Side-chain replacements in a nanobody designed against an Enterococcus thailandicus amidase

Target, N-acetylmuramoyl-L-alanine amidase (possibly a single domain): MVKIINNSVCRGVAGKRVGNVKGVVIHNTWTNTTAEQEMNRLACMSAKQLEAGFAHYYADENTIVRTEDTFNRAWHVANTDGNNSYIGYEVRGNRETPKAVFLQAEQNIFWQAAQDLRFYGLPVNR

Starting nanobody (VHH): QVQLQESGGGLVQAGGSLRLSCAASGSISSSDYVGWYRQAPGKQREFVAISYNGITNYAGSVKGRFTISRDNAKNTVYLQMNSLEPEDTAVYYCNVYQNDNDYWGQGTQVTVSA

The predicted pose of the binder on its target:
């Protein structure tokens, strides 16, 4: 059973979306940090430091953390439309991460993304 | 397994209001997704409203006019539809997503005349 934490530690610094959510973007972190470690890191960052980037969600094999409200933008990609119109997800994983751990984290993120697509009235393809 | 039964549809003049109800045969909780969808003739079913953990979302075409609510003690979901327009004419379906399963009602017809 996956643990779910909703904690808007990014504080809306990227502002509210204009218009509708169009979809989701999933990346890996390229780190072996847990989702709670990512949440704690972001919680300690100033508004200026957060400009370096953050996603709406971080997940590992045990935990999904929502670090920013999906009604707000995140700075999760290198383009304005992606940040304004897409929900961003980061999956635990680098070369030190066991494959089974990464695959479970990825499954957790796919589950969360499907729930978000449902909430925003978008097609959920499997 | 949840069975859903919609009611409250009918014929109404533009500018009028209707309240749809959806009775569920099993327990629904705030952690279940409950929603309303609609399908006009010749069109695909489209999203109208959804509720999850006390948070709601609406299709842009109905935002400000329609309100989803629920009474978990009665296992009932509602859609209050105000300021109805002819473009709102459709069969309205209740949906519950619970334990990775989608449950759908049979639908109730809403017809809005000019």
């Amino acid at each position: 059973m996956v643990k779910i934490i909703n904690n808007s530690v990014c504080r809306g610094v990227a502002g509210k979306r204009v218009g509708n959510v169009k979809g989701v973007v999933i990346h890996n972190t390229w780190t072996n940090t847990t989702a709670e470690q990512e949440m704690n890191r972001l919680a300690c960052m100033s508004a200026k430091q957060l400009e370096a980037g953050f996603a709406h969600y971080y997940a590992d094999e045990n935990t999904i953390v929502r670090t920013e409200d999906t009604f707000n933008r995140a700075w999760h990609v290198a383009n304005t439309d992606g940040n304004n119109s897409y929900i961003g997800y980061e999956v635990r994983g680098n070369r030190e991460t066991p494959k089974a751990v990464f695959l479970q984290a990825e499954q957790n993120i796919f589950w969360q993304a499907a729930q978000d697509l449902r909430f925003y009235g978008l097609p959920v393809n499997r | 397994q949840v069975q859903l039964q919609e009611s409250g549809g009918g014929l109404v003049q533009a500018g009028g209001s209707l309240r749809l109800s959806c009775a569920a045969s099993g327990s629904i909780s705030s952690s279940d997704y409950v929603g309303w969808y609609r399908q006009a003739p010749g069109k695909q079913r489209e999203f109208v409203a959804i509720s999850y953990n006390g948070i709601t979302n609406y299709a842009g075409s109905v935002k400000g006019r329609f309100t989803i609510s629920r009474d978990n003690a009665k296992n009932t979901v509602y859609l209050q539809m105000n300021s109805l327009e002819p473009e709102d004419t459709a069969v309205y379906y209740c949906n519950v997503y619970q334990n990775d399963n989608d449950y759908w009602g049979q639908g109730t017809q809403v017809t809005v005349s000019a």

The starting site centered on target helix residues Q115, R118 and F119, together with loop residues F71 and G121. Binder Y33 in CDR1 lay against those helix residues. In CDR2, I50, I55 and N57 gathered around target F119, while CDR3 residues Y97 and D102 engaged target R118 and framework F47 met target G121. Numbering is sequential along each chain and follows no antibody scheme. All structures and binding effects were predicted by computation, and none was measured.

N57V weakened predicted binding relative to the starting design. This CDR2 asparagine had rested on target F119 and hydrogen-bonded to its backbone. A valine side chain cannot make that bond, so an uncompensated polar loss may have been responsible, although the variant could not be placed reliably on the target. The starting design remained the current lead.

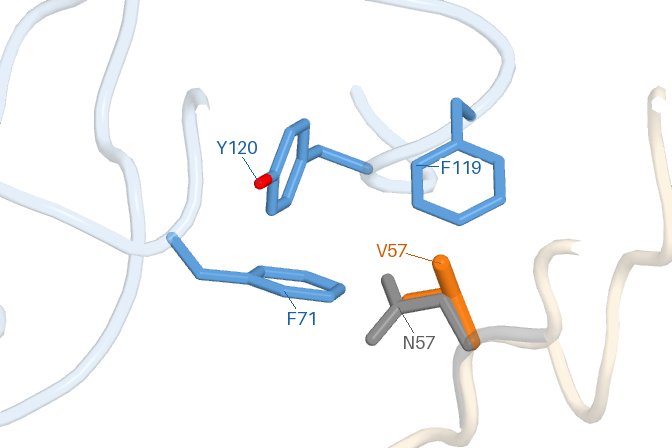
N57V laid onto the earlier design's pose beside target F71, F119 and Y120, with the old side chain gray, the new one orange and target residues blue. The close-ups each come from a single predicted structure, whose polar contacts are dashed; only those that persist from model to model count as bonds in the text.

Together, I50T, I55R, T56A and N57V raised computed binding, and this CDR2 variant became the current lead. T50 gave up the isoleucine's contact with target R118 but stayed against F119 and hydrogen-bonded to its backbone. R55 kept contact with target F71, lost it with F119 and formed a salt bridge with D69. V57 nestled among target F71, F119 and Y120, binder F47 also reached Y120, and position 56 remained peripheral. T50 may have supplied the backbone bond that N57V removed, allowing valine to exploit its aromatic surroundings, but no single replacement could be credited.

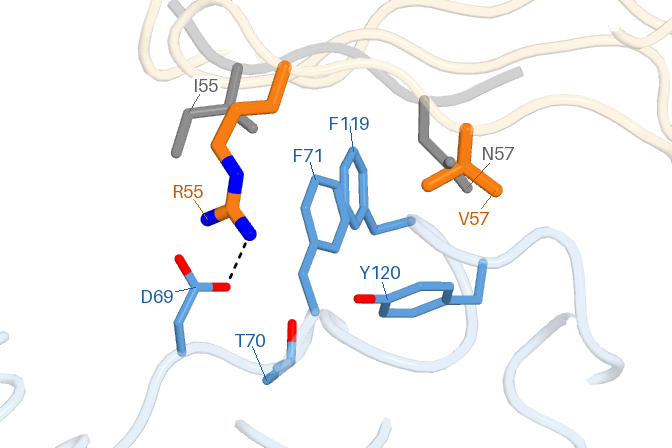
N57V and I55R with target D69, T70, F71, F119 and Y120.

The pair Y33E and D102Y was strongly disfavored by the calculation and was dropped. Binder Y33 had covered target Q115, R118 and F119, and binder D102 had formed a salt bridge with R118. No dependable pose emerged for the variant. Placing a charge beside a phenyl ring and removing the arginine's acidic partner were both plausible costs, but they could not be separated.

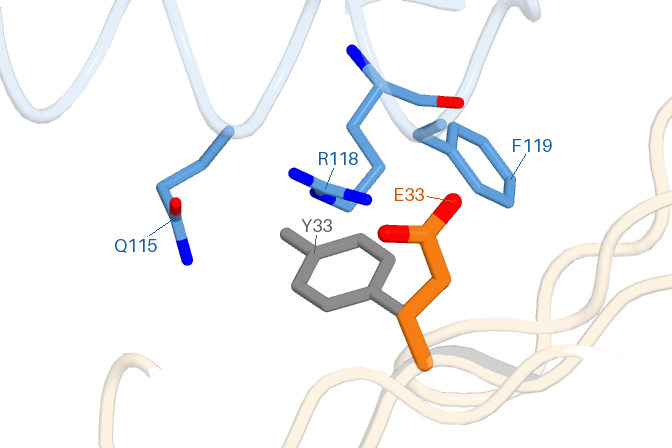
Y33E laid onto the earlier design's pose, with target Q115, R118 and F119.

With D100V, computed binding went down sharply, and the current lead was kept. This CDR3 aspartate had only grazed target W111, and the variant's placement was uncertain, so the contacts did not explain so large an effect. An acidic or polar side chain here may support the loop's shape or solvation.

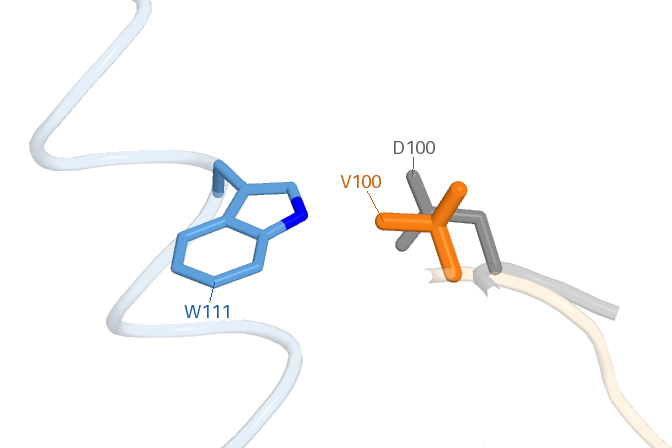
D100V beside target W111.

Y97F left predicted binding about the same and was not adopted. Either ring at this CDR3 position lay against target R118. Aromatic faces generally pair well with arginine's flat, charged group, and the result suggested that the tyrosine hydroxyl added little.

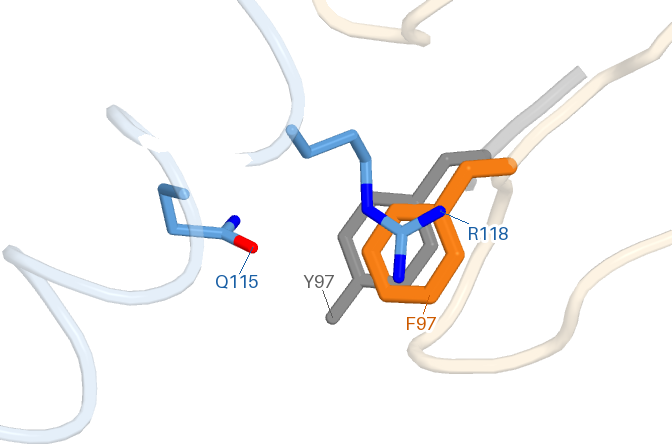
Y97F with target Q115 and R118.

Y33W was predicted to destabilize the complex greatly, so tyrosine stayed. Whereas the tyrosine had fitted against target Q115, R118 and F119, the tryptophan variant had no well-defined binding arrangement. The larger indole may have needed more room than was available between CDR1 and the target helix.

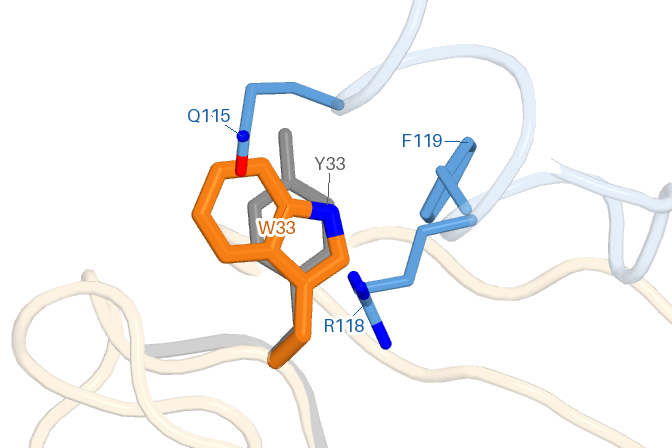
Y33W with target Q115, R118 and F119.

A variant combining V57W, Y58L, Y97L and D102Q came out far behind in the prediction and was discarded. In the current lead, V57 occupied the target's F71, F119 and Y120 patch, Y58 only brushed target N20, and Y97 and D102 both held target R118. The new contacts could not be assigned with confidence. Crowding at binder position 57, or depriving R118 of both a ring and a counter-charge, could have accounted for the loss.

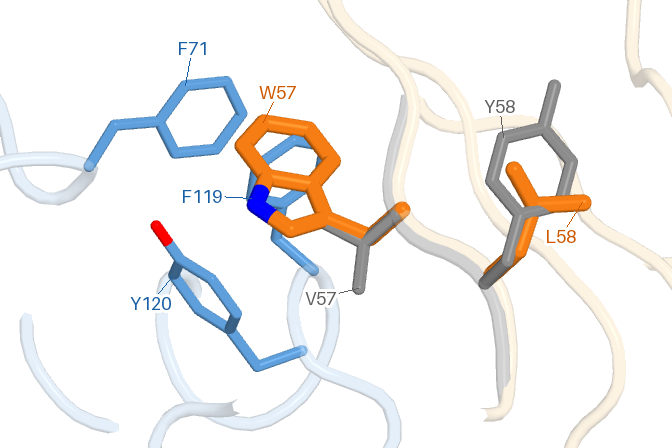
V57W and Y58L laid onto the earlier design's pose, with target F71, F119 and Y120.

Predicted binding was stronger with Y33V, which was carried forward. Despite its smaller size, valine retained the contacts with target Q115, R118 and F119. Nearby, the backbone of binder S31 gained a hydrogen bond to target Q115, and binder Y52 gained a hydrogen bond to target Q112 and contact with Q115. Binder F47 lost its contact with target Y120. A compact nonpolar residue may have let the neighboring loops settle closer to the helix, an interpretation that also fitted the tryptophan result.

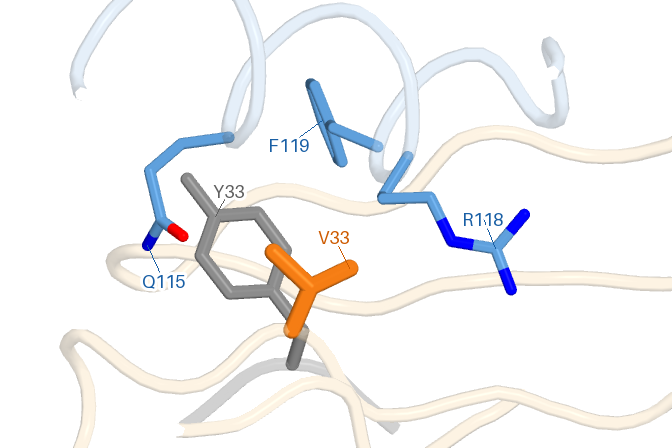
Y33V with target Q115, R118 and F119.

T50V, Y52L, R55E and V57M together made predicted binding much weaker, and none was kept. V50 still touched target F119 but lacked the hydroxyl that had bonded to its backbone. L52 lay against target Q115, D116 and F119 without the hydrogen bond to Q112. E55 put a negative charge near target D69, where arginine had formed a salt bridge, while M57 retained the valine's aromatic neighbors. Elsewhere, binder S31 reached target W111, but binder F47 and Y97 lost touch with target G121 and A114, respectively. Lost hydrogen bonds and charge repulsion were likely contributors, though their shares were unresolved.

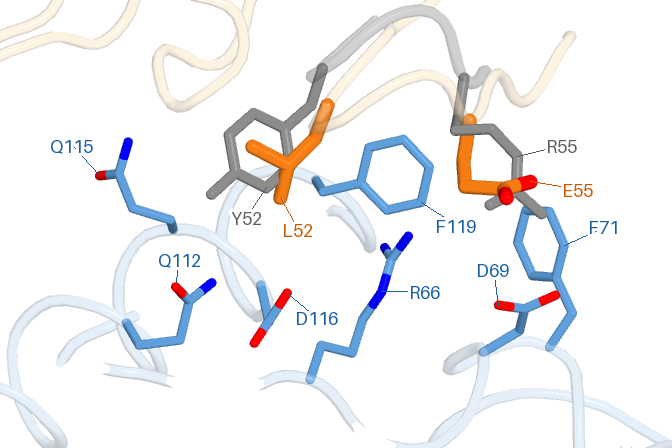
R55E and Y52L with target R66, D69, F71, Q112, Q115, D116 and F119.

The calculation disfavored Y52W, leaving the current lead in place. Tryptophan at this CDR2 position kept the contacts with target Q115 and F119 and added D116, but it lost the hydrogen bond to Q112. Binder V33 also parted from target Q115. The larger ring apparently did not make up for the tyrosine's polar interaction and fit.

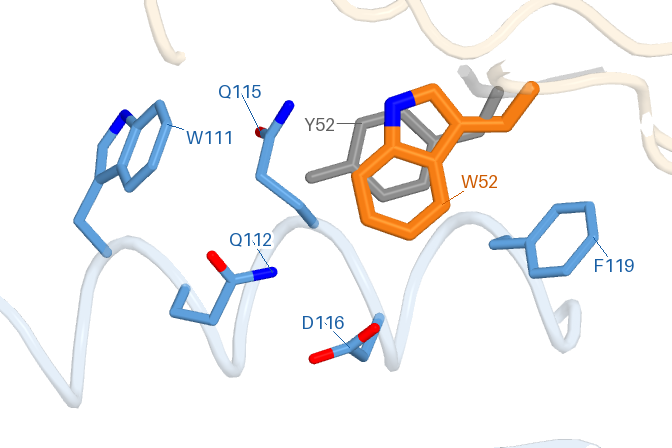
Y52W with target W111, Q112, Q115, D116 and F119.

N53E with A56T was predicted to stabilize the complex, and this variant became the current lead. N53 in CDR2 had lacked a consistent target partner, whereas E53 reached the target's strands, forming a salt bridge with R66 and a hydrogen bond to N6. A56T restored the starting residue, which, like alanine, only skimmed target F71 and F119. The contacts pointed to the longer, charged glutamate as the likelier contributor, but neither replacement was tested alone.

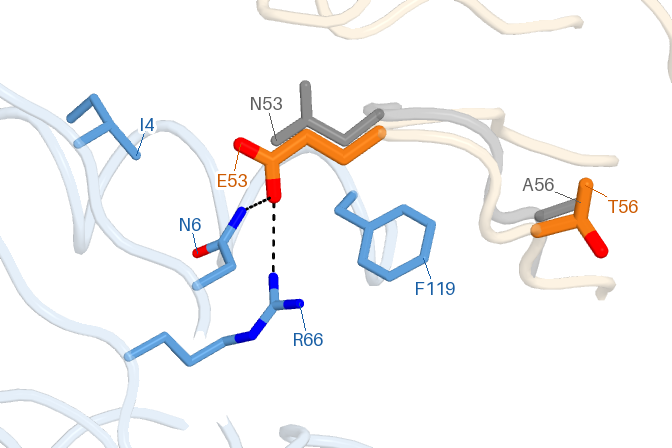
N53E and A56T with target I4, N6, R66 and F119.

Y97W came out ahead in the prediction and was retained. Tyrosine at this CDR3 position had by then been lying against target A114, Q115 and R118. Tryptophan preserved those contacts, extended to loop residue V124 and added a hydrogen bond to Q115. This part of the target appeared to have room for an indole, which offers both a broader nonpolar face and a hydrogen-bond donor.

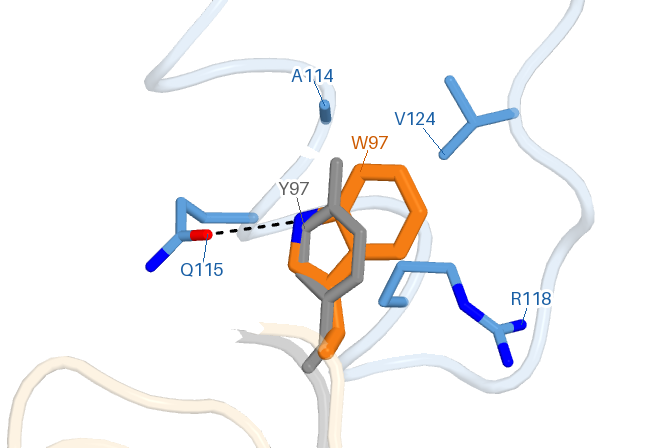
Y97W with target A114, Q115, R118 and V124.

Computed binding was essentially unchanged by S31L, and serine was kept. Both residues at this CDR1 position hydrogen-bonded to target Q115 through the binder backbone, which probably explained why exchanging the side chain mattered little.

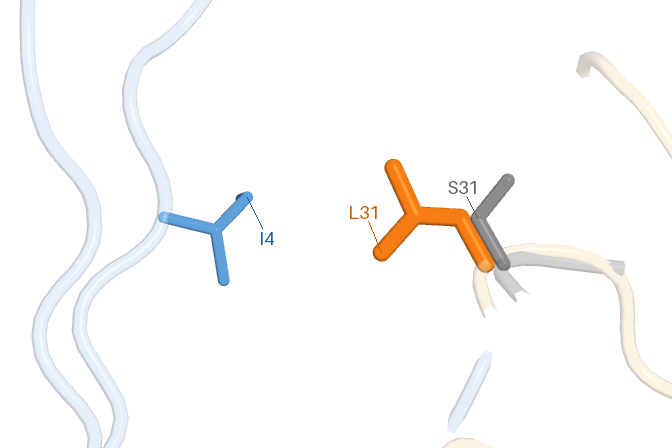
S31L beside target I4.

S51K with D100E came out about level with the current lead in the prediction and was not carried forward. In CDR2, serine's marginal contact with target F119 gave way to a lysine with no persistent partner. In CDR3, D100 had been at the fringe of target W111 and A114, while E100 rested more fully on W111. Unlike valine, glutamate preserved the negative charge, consistent with a preference for an acidic or polar residue here, although the paired replacements could have offset each other.

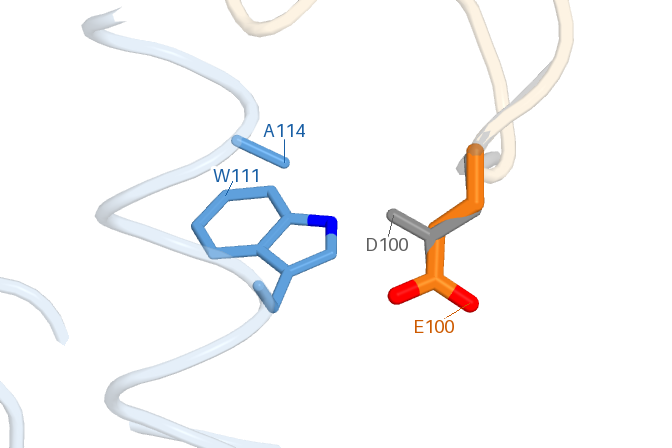
D100E with target W111 and A114.

N99D had no clear effect on predicted binding and was set aside. The CDR3 asparagine had made no sustained contact, and aspartate only glanced off target W111. The added charge evidently found no partner on the target.

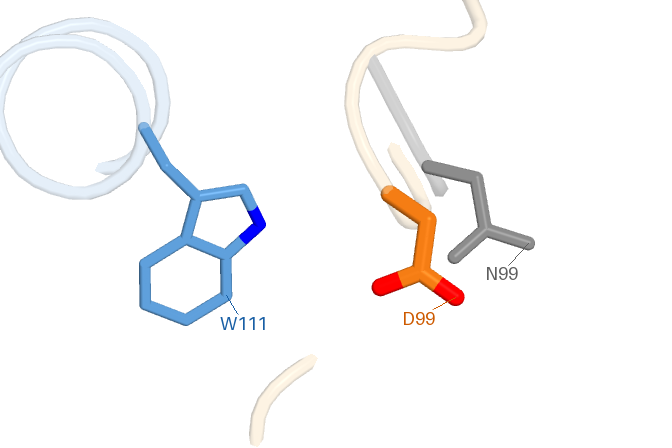
N99D beside target W111.

Q98R was neither favored nor disfavored by the calculation, so glutamine remained. Neither side chain engaged the target consistently, suggesting that this CDR3 position lay outside the interface.

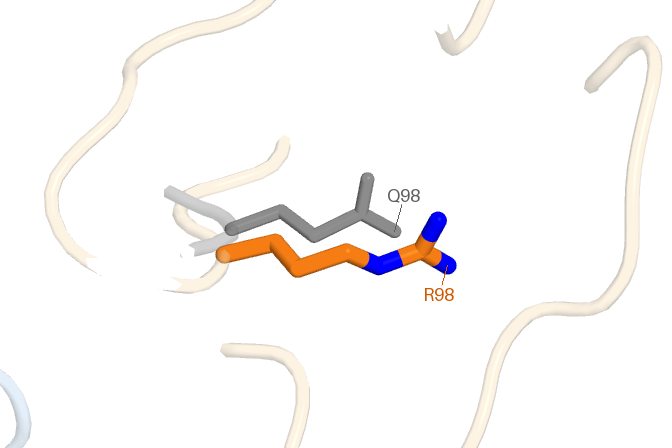
Q98R, with no target residue close enough to be drawn.

The best design overall was the one produced by Y97W. It differed from the start by Y33V, I50T, N53E, I55R, N57V and Y97W. Its predicted binding was far stronger than that of the starting nanobody, and its interface was modelled with confidence.

Final nanobody: QVQLQESGGGLVQAGGSLRLSCAASGSISSSDVVGWYRQAPGKQREFVATSYEGRTVYAGSVKGRFTISRDNAKNTVYLQMNSLEPEDTAVYYCNVWQNDNDYWGQGTQVTVSA

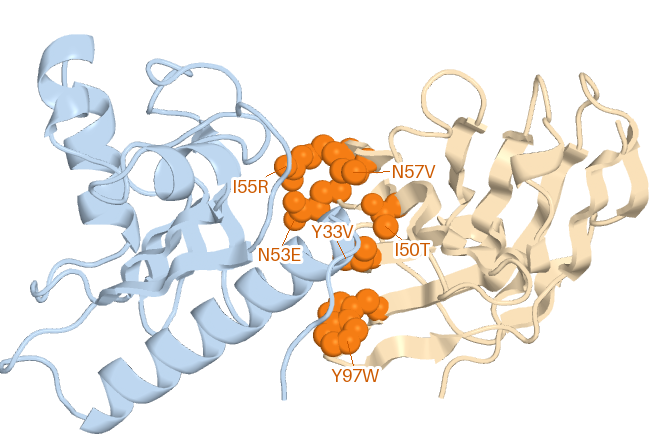
The whole final complex, with the target pale blue, the binder pale orange and side chains that differ from the start as orange spheres.

Overall, the predictions favored a binder that enclosed target Q115, R118 and F119 and matched the charges nearby. Around F119, this meant compact nonpolar residues at binder positions 33 and 57, with a small hydroxyl-bearing residue at 50 to bond to the target backbone. Valine at 57 was favored only in combination with other CDR2 replacements. Along the helix, binder Y52 hydrogen-bonded to target Q112, while the binder's S31 backbone and W97 bonded to Q115. Target R118 was held by the broad ring of W97, a salt bridge from D102 and hydrogen bonds from binder Y37 and N95, with binder F47 resting on nearby G121. An acid at binder position 53 paired with target R66, and arginine at 55 paired with D69 and bonded to T70, despite also lying near the like-charged R66.

The predictions argued against tryptophan at binder positions 33 or 52, valine at 100, and leaving the F119 backbone without a partner. Variants with an acid at 33 or 55, tryptophan at 57 or loss of D102 were also disfavored, though that evidence came only from combined replacements. The changes tried at 31, 51, 98 and 99 offered no predicted gain. Added aromatic bulk was favored only at position 97, where it extended the modelled interface while preserving existing contacts.